Minibinder variants against Archaeoglobus fulgidus elongation factor 1-beta

Target, elongation factor 1-beta: MGSVMMKIRVMPSDVDVDLNEVLEKIKNIQMEGVEIRDSAIQPIAFGLKAIVLMAVMPDMEGIGDRYIEEIGKIEGVESVEIEDMELL

Starting binder, 74 residues: QRYYRRNVIGEALRVFRIGERRLQKDIDRIRRNGPDDEDGEDPEEIIERLLRAFEAESERFMPEMMEEARRQLQ

The site lay across the target's strands and adjoining loops. Target Met11, Ile44, Ala45, Phe46 and Leu48 formed a hydrophobic patch, accompanied by Arg9 and many acidic residues, including Asp14, Asp16, Glu78, Glu81 and Glu83. The binder met this surface with two helices and an N-terminal loop. All structures and binding outcomes were computed estimates of the interface and its quality, with no experiments behind them.

1. The mutant combining Val8 to Ile, Ile9 to Leu and Glu11 to Ser left predicted binding about level with the starting design, the first incumbent. Binder positions 8 and 9 made no steady target contact before or after. Binder Glu11 had touched target Met11 and formed a salt bridge with Arg9, but lay near the like charge of Glu81. Serine exchanged these for a hydrogen bond to Glu81, possibly an even trade.

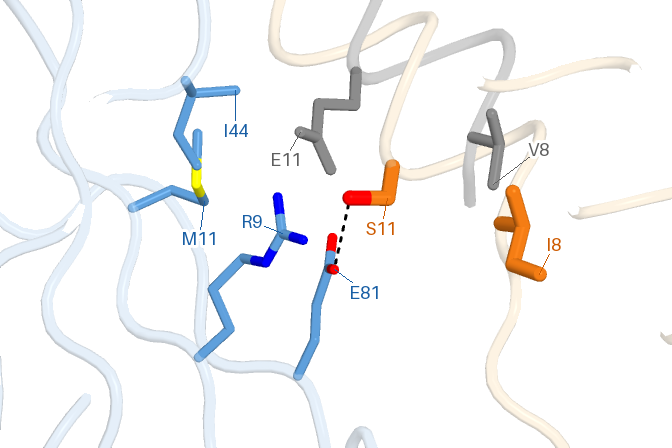
Binder Glu11 to Ser and Val8 to Ile, with old side chains gray, new ones orange, and target Arg9, Met11, Ile44 and Glu81 blue. Only one of the repeated predictions is pictured each time, with dashes for its possible hydrogen bonds; the discussion ignores those that don't recur across predictions.

2. With Arg14 to Asn, Val15 to Tyr and Glu57 to Trp introduced into the binder, binding was predicted to weaken greatly. Binder Arg14 had paired with target Glu78, binder Val15 had rested on the hydrophobic patch, and binder Glu57 had hydrogen-bonded to the backbone of target Phe46. The mutant could not be placed reliably, so lost polar bonds and crowding by the rings were only possible causes.

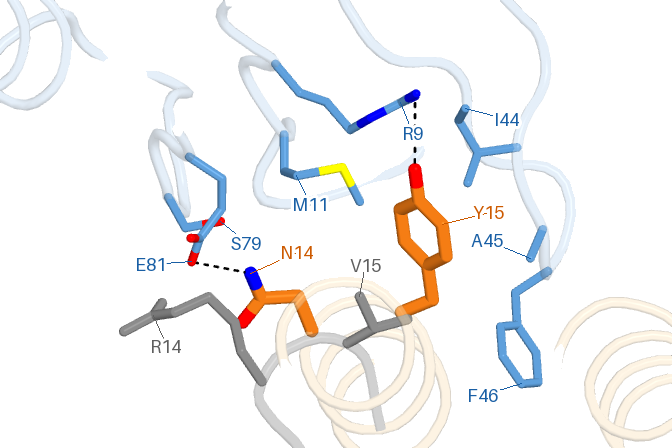
Binder Val15 to Tyr and Arg14 to Asn, the old binder overlaid on the new pose, with target Met11, Ile44, Phe46 and Glu81.

3. Given Asn7 to Asp, Glu11 to Ser and Phe16 to Leu, the binder was expected to match the incumbent, which stayed. Binder position 7 lost a backbone hydrogen bond with target Glu81, while Ser11 again bonded to that glutamate. Binder Leu16 still touched target Phe46, suggesting that this contact did not require an aromatic ring.

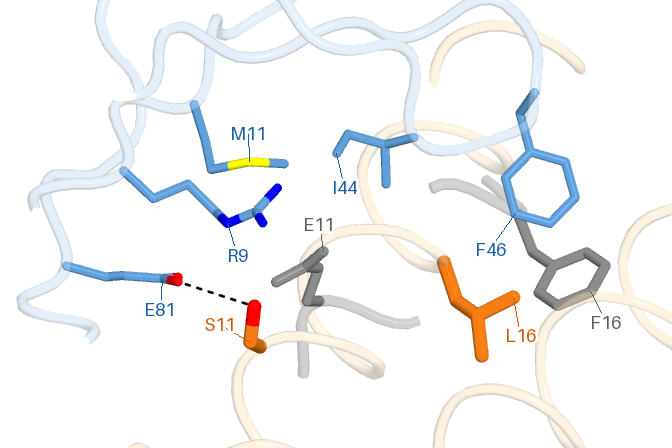
Binder Glu11 to Ser and Phe16 to Leu, with target Arg9, Met11, Phe46 and Glu81.

4. In the screen, Glu11 to Ser with Met65 to Gln was predicted to strengthen binding, and this mutant became the incumbent. Binder Ser11 hydrogen-bonded to target Glu81, and along the first helix Arg14, Val15 and Ile18 gained contacts with target Ser79, Met11 and Glu78, respectively. Binder position 65 had no steady target contact in either form. Because Ser11 had also appeared in two neutral mutants, neither substitution could take sole credit.

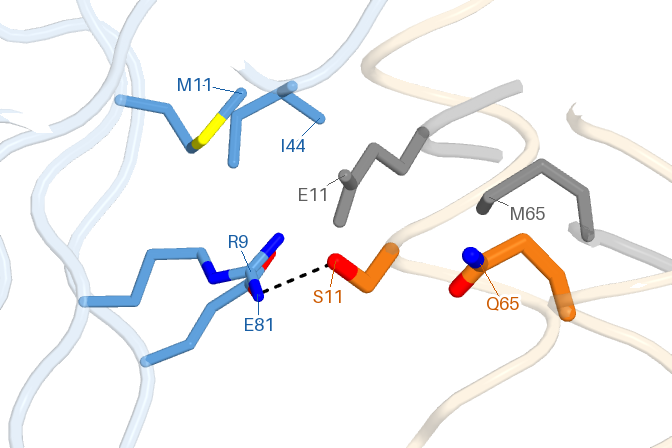
Binder Glu11 to Ser and Met65 to Gln, with target Arg9, Met11, Ile44 and Glu81.

5. Applied to the incumbent, Ser11 to Asp and Gly19 to Ala were neutral for predicted binding and were not kept. Like the original glutamate, binder Asp11 formed a salt bridge with target Arg9 at the price of lying near Glu81. The added methyl of binder Ala19 made fuller contact with target Phe46, but binder Phe16 lost touch with that ring. Gains and losses may have cancelled.

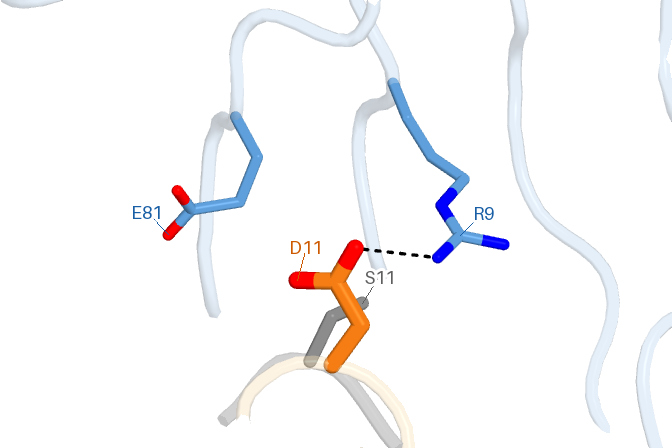
Binder Ser11 to Asp, with target Arg9 and Glu81.

6. Arg6 to Pro, Ile18 to Ala and Arg22 to Gln were of interest because together they impaired modelled binding. Binder Pro6 lost contact with target Glu83, and the smaller Ala18 reached target Leu48 but no longer Glu78. Binder Gln22 stayed against target Val15 without the arginine's salt bridges to Asp14 and Asp16. Removing positive charge beside this acidic loop plausibly contributed.

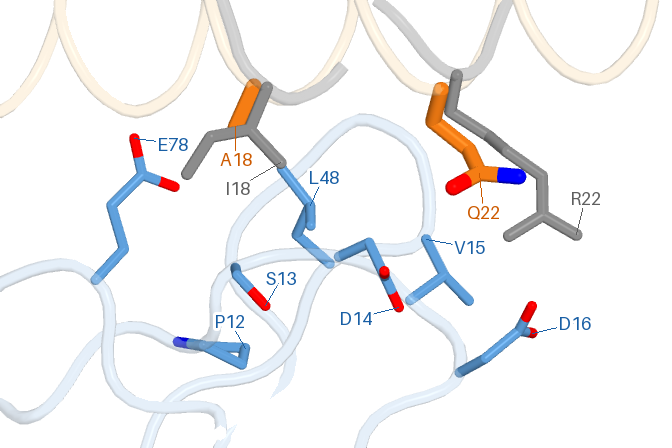
Binder Ile18 to Ala and Arg22 to Gln, with target Asp14, Val15, Asp16, Leu48 and Glu78.

7. When Asn7 to Asp and Val15 to Thr were introduced, predicted binding improved, and both were carried forward. Binder position 7 made no steady target contact either way. Binder Thr15, close to valine in size but more polar, kept target Met11 and Phe46 and released Ile44. Binder Tyr4, Arg14 and Ile18 gained contacts with target Glu83, Glu81 and Met11, respectively, so the benefit may have come from the interface settling as a whole.

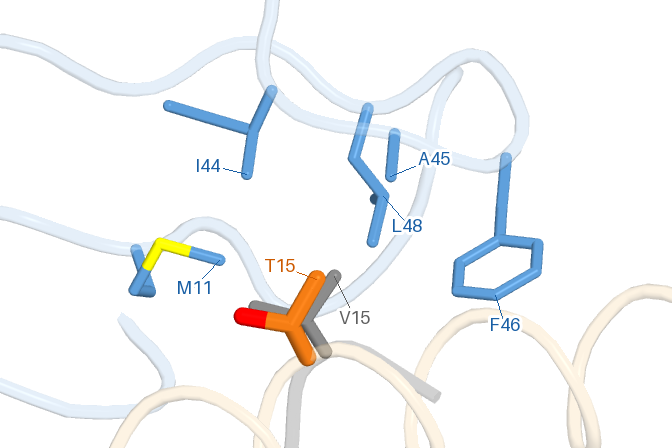
Binder Val15 to Thr, with target Met11, Ile44, Phe46 and Leu48.

8. Tyr4 to Thr with Ile18 to Trp left the incumbent as by far the better predicted binder. Binder Tyr4 had lain along the target strand from Ile82 to Met85, whereas threonine reached only Ile82. Binder Trp18 spread over target Pro12 to Val15 and hydrogen-bonded to Glu78, but the pose shifted, and binder positions 15 and 18 both lost target Met11. The large ring's new contacts apparently could not make up for these losses.

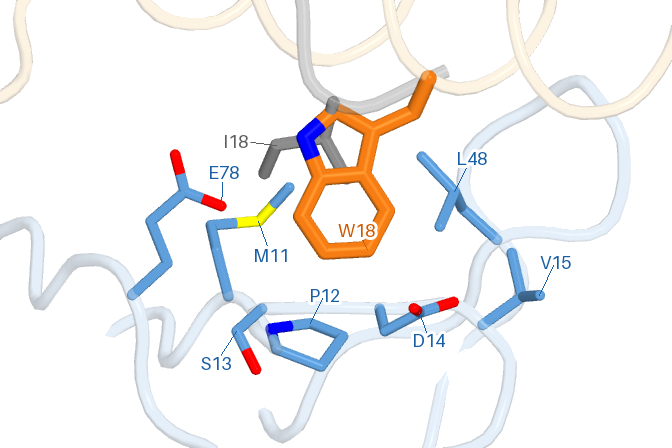
Binder Ile18 to Trp, with target Met11 through Val15, Leu48 and Glu78.

9. In the screen, Thr15 to Leu with Phe16 to Tyr was predicted to weaken binding sharply. Binder Leu15 kept target Met11 but exchanged Phe46 for Ile44, while binder Tyr16 remained against Phe46. Farther off, binder Tyr4 lost target Glu83, Asp84 and Met85. The longer leucine may have disturbed the seating of the helix, although its effect was not isolated.

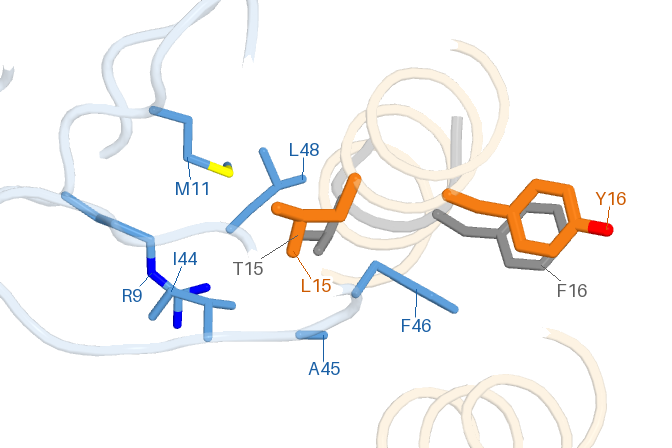
Binder Thr15 to Leu and Phe16 to Tyr, with target Met11, Ile44 and Phe46.

10. Applied to the incumbent, Arg21 to Leu and Phe61 to Glu strongly disfavored predicted binding. Binder Arg21 had bonded to the backbone of target Ser13 and paired with Glu78, and binder Phe61 had covered target Ala45 and Phe46. No trustworthy pose emerged. Leucine could supply neither polar interaction, and glutamate probably suited the hydrophobic patch poorly.

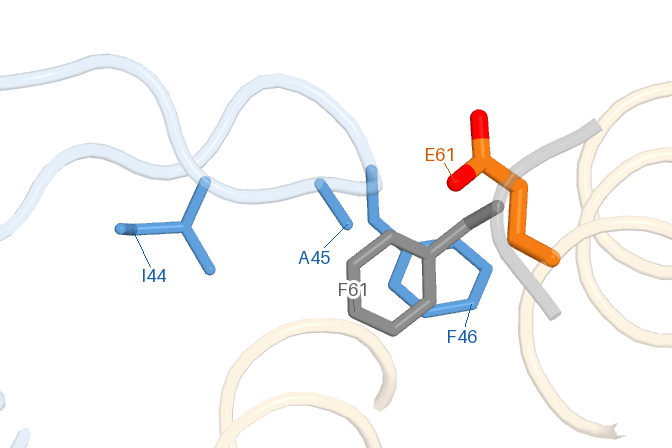
Binder Phe61 to Glu, with target Ile44, Ala45 and Phe46.

11. Ser11 to His, Lys25 to His and Glu57 to Thr merited a look because they severely impaired computed binding. In the incumbent, these residues had bonded to target Glu81, Asp14 and the Phe46 backbone, respectively. The mutant's placement was too uncertain to assign new contacts. A mostly uncharged histidine at 25 and a short threonine at 57 may have failed to replace the old anchors.

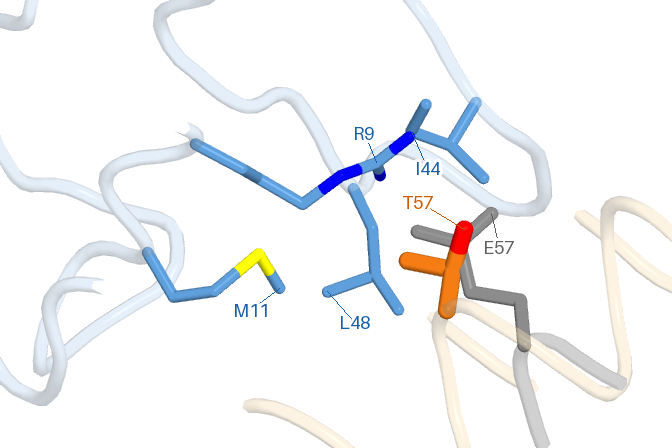
Binder Glu57 to Thr, the old binder overlaid on the new pose, with target Arg9, Met11, Ile44 and Leu48.

12. With Val8 to Ile, Ile46 to Val and Pro63 to Ala introduced into the binder, binding was expected to improve, and this mutant became the incumbent. None of these positions touched the target steadily before or after, and binder Glu57 lost contact with target Ala45, so the contacts did not explain the gain. Replacing a proline might have steadied the second helix, but this was not tested alone.

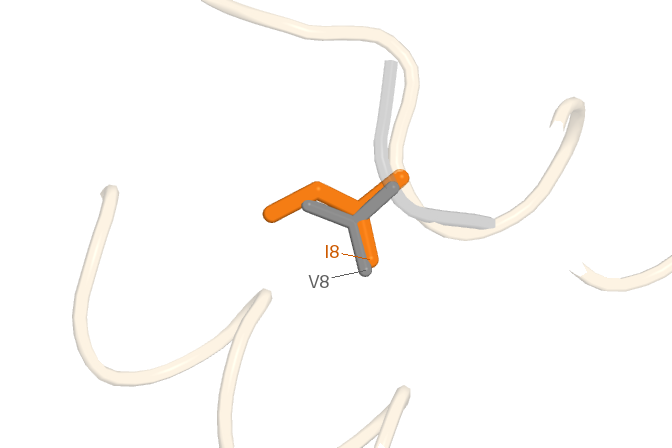
Binder Val8 to Ile, with no target residue near enough to draw.

13. Given Ile18 to Val and Ser58 to Ala, the binder was predicted to do about as well as the incumbent, which was retained. Binder Val18 kept target Leu48 and Glu78 and traded Met11 for Ser13. Binder Ala58 sat against target Phe46 as serine had. A branched residue at 18 and a small one at 58 seemed enough to preserve the fit.

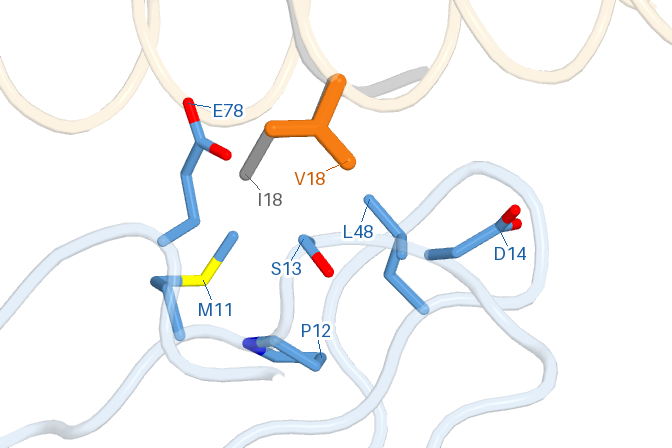
Binder Ile18 to Val, with target Met11, Ser13, Leu48 and Glu78.

14. In the screen, Phe16 to Glu, Lys25 to His and Glu57 to Val were predicted to weaken binding. Binder Glu16 and Val57 both still touched target Phe46, but the former set a charge beside its ring and the latter lost the hydrogen bond to its backbone. Binder His25 gave up the salt bridge to target Asp14. Any of these could have contributed.

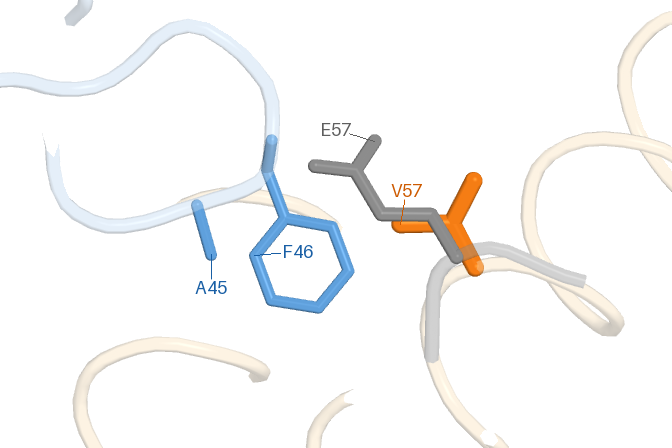
Binder Glu57 to Val, with target Ala45 and Phe46.

15. Applied to the incumbent, Tyr4 to Arg, Ile18 to Ala and Ser58 to Phe heavily disfavored modelled binding. Binder Arg4 only grazed target Ile82 and Met85, and binder Ala18 kept target Leu48 but lost Met11 and Glu78. Binder Phe58 still met target Phe46, while binder Arg22 lost its salt bridges to the acidic loop. Thinner packing and lost charge pairs were both likely factors.

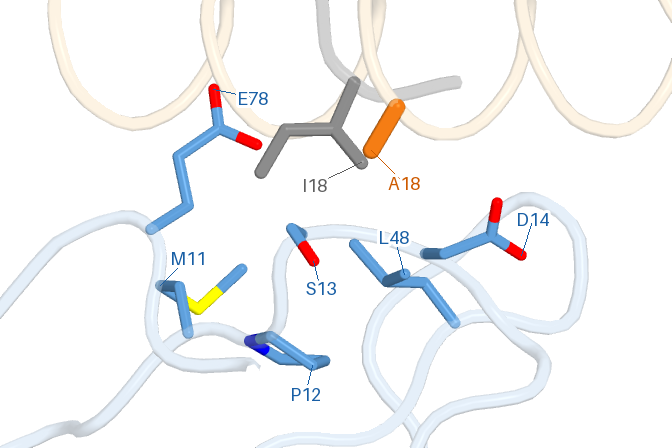
Binder Ile18 to Ala, with target Met11, Leu48 and Glu78.

16. Gly19 to Tyr with Ser58 to Trp was instructive because it greatly impaired predicted binding. Where glycine had only brushed the patch, binder Tyr19 pressed against target Ala45, Phe46 and Leu48 and bonded to the Ala45 backbone. However, binder Trp58 made no steady target contact, and binder Thr15 and Phe16 both lost Phe46. The added bulk probably displaced the residues surrounding that ring.

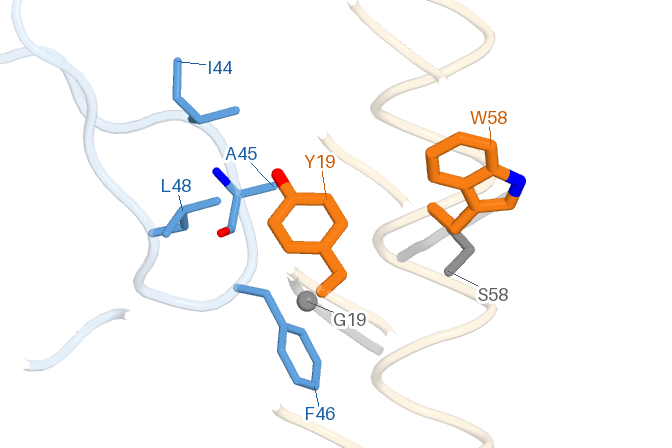
Binder Gly19 to Tyr and Ser58 to Trp, with target Ile44, Ala45, Phe46 and Leu48.

The best design was mutant 12, which had a confidently modelled interface and was predicted to bind far better than the start. It carried Asn7 to Asp, Val8 to Ile, Glu11 to Ser, Val15 to Thr, Ile46 to Val, Pro63 to Ala and Met65 to Gln.

Final binder: QRYYRRDIIGSALRTFRIGERRLQKDIDRIRRNGPDDEDGEDPEEVIERLLRAFEAESERFMAEQMEEARRQLQ

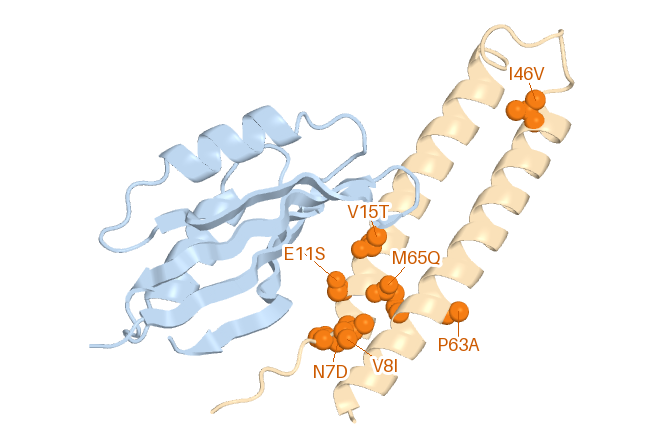
The final complex, with the target pale blue, the binder pale orange and side chains differing from the start as orange spheres.

The predictions favored a binder that surrounded target Phe46 without crowding it, although every preference was inferred from combined substitutions. Binder Phe16, Phe54 and Phe61 supplied hydrophobic cover, with leucine tolerated at 16, alongside a compact threonine or valine at 15 and small residues at 19 and 58. Isoleucine or valine at binder position 18 suited target Leu48, and binder Tyr4 covered the strand from target Ile82 to Met85.

Around this core, the predictions favored positive side chains at binder positions 6, 14, 21, 22 and 25 facing the target's acids, a small hydrogen-bonding residue at 11 beside target Glu81, and glutamate at 57 for the target Phe46 backbone. The binder changes to avoid, judging by the mutants predicted to bind worse, were bulk at 15, 18, 19 or 58, alanine at 18, acids at 16 or 61, and removal of Tyr4 or the polar anchors.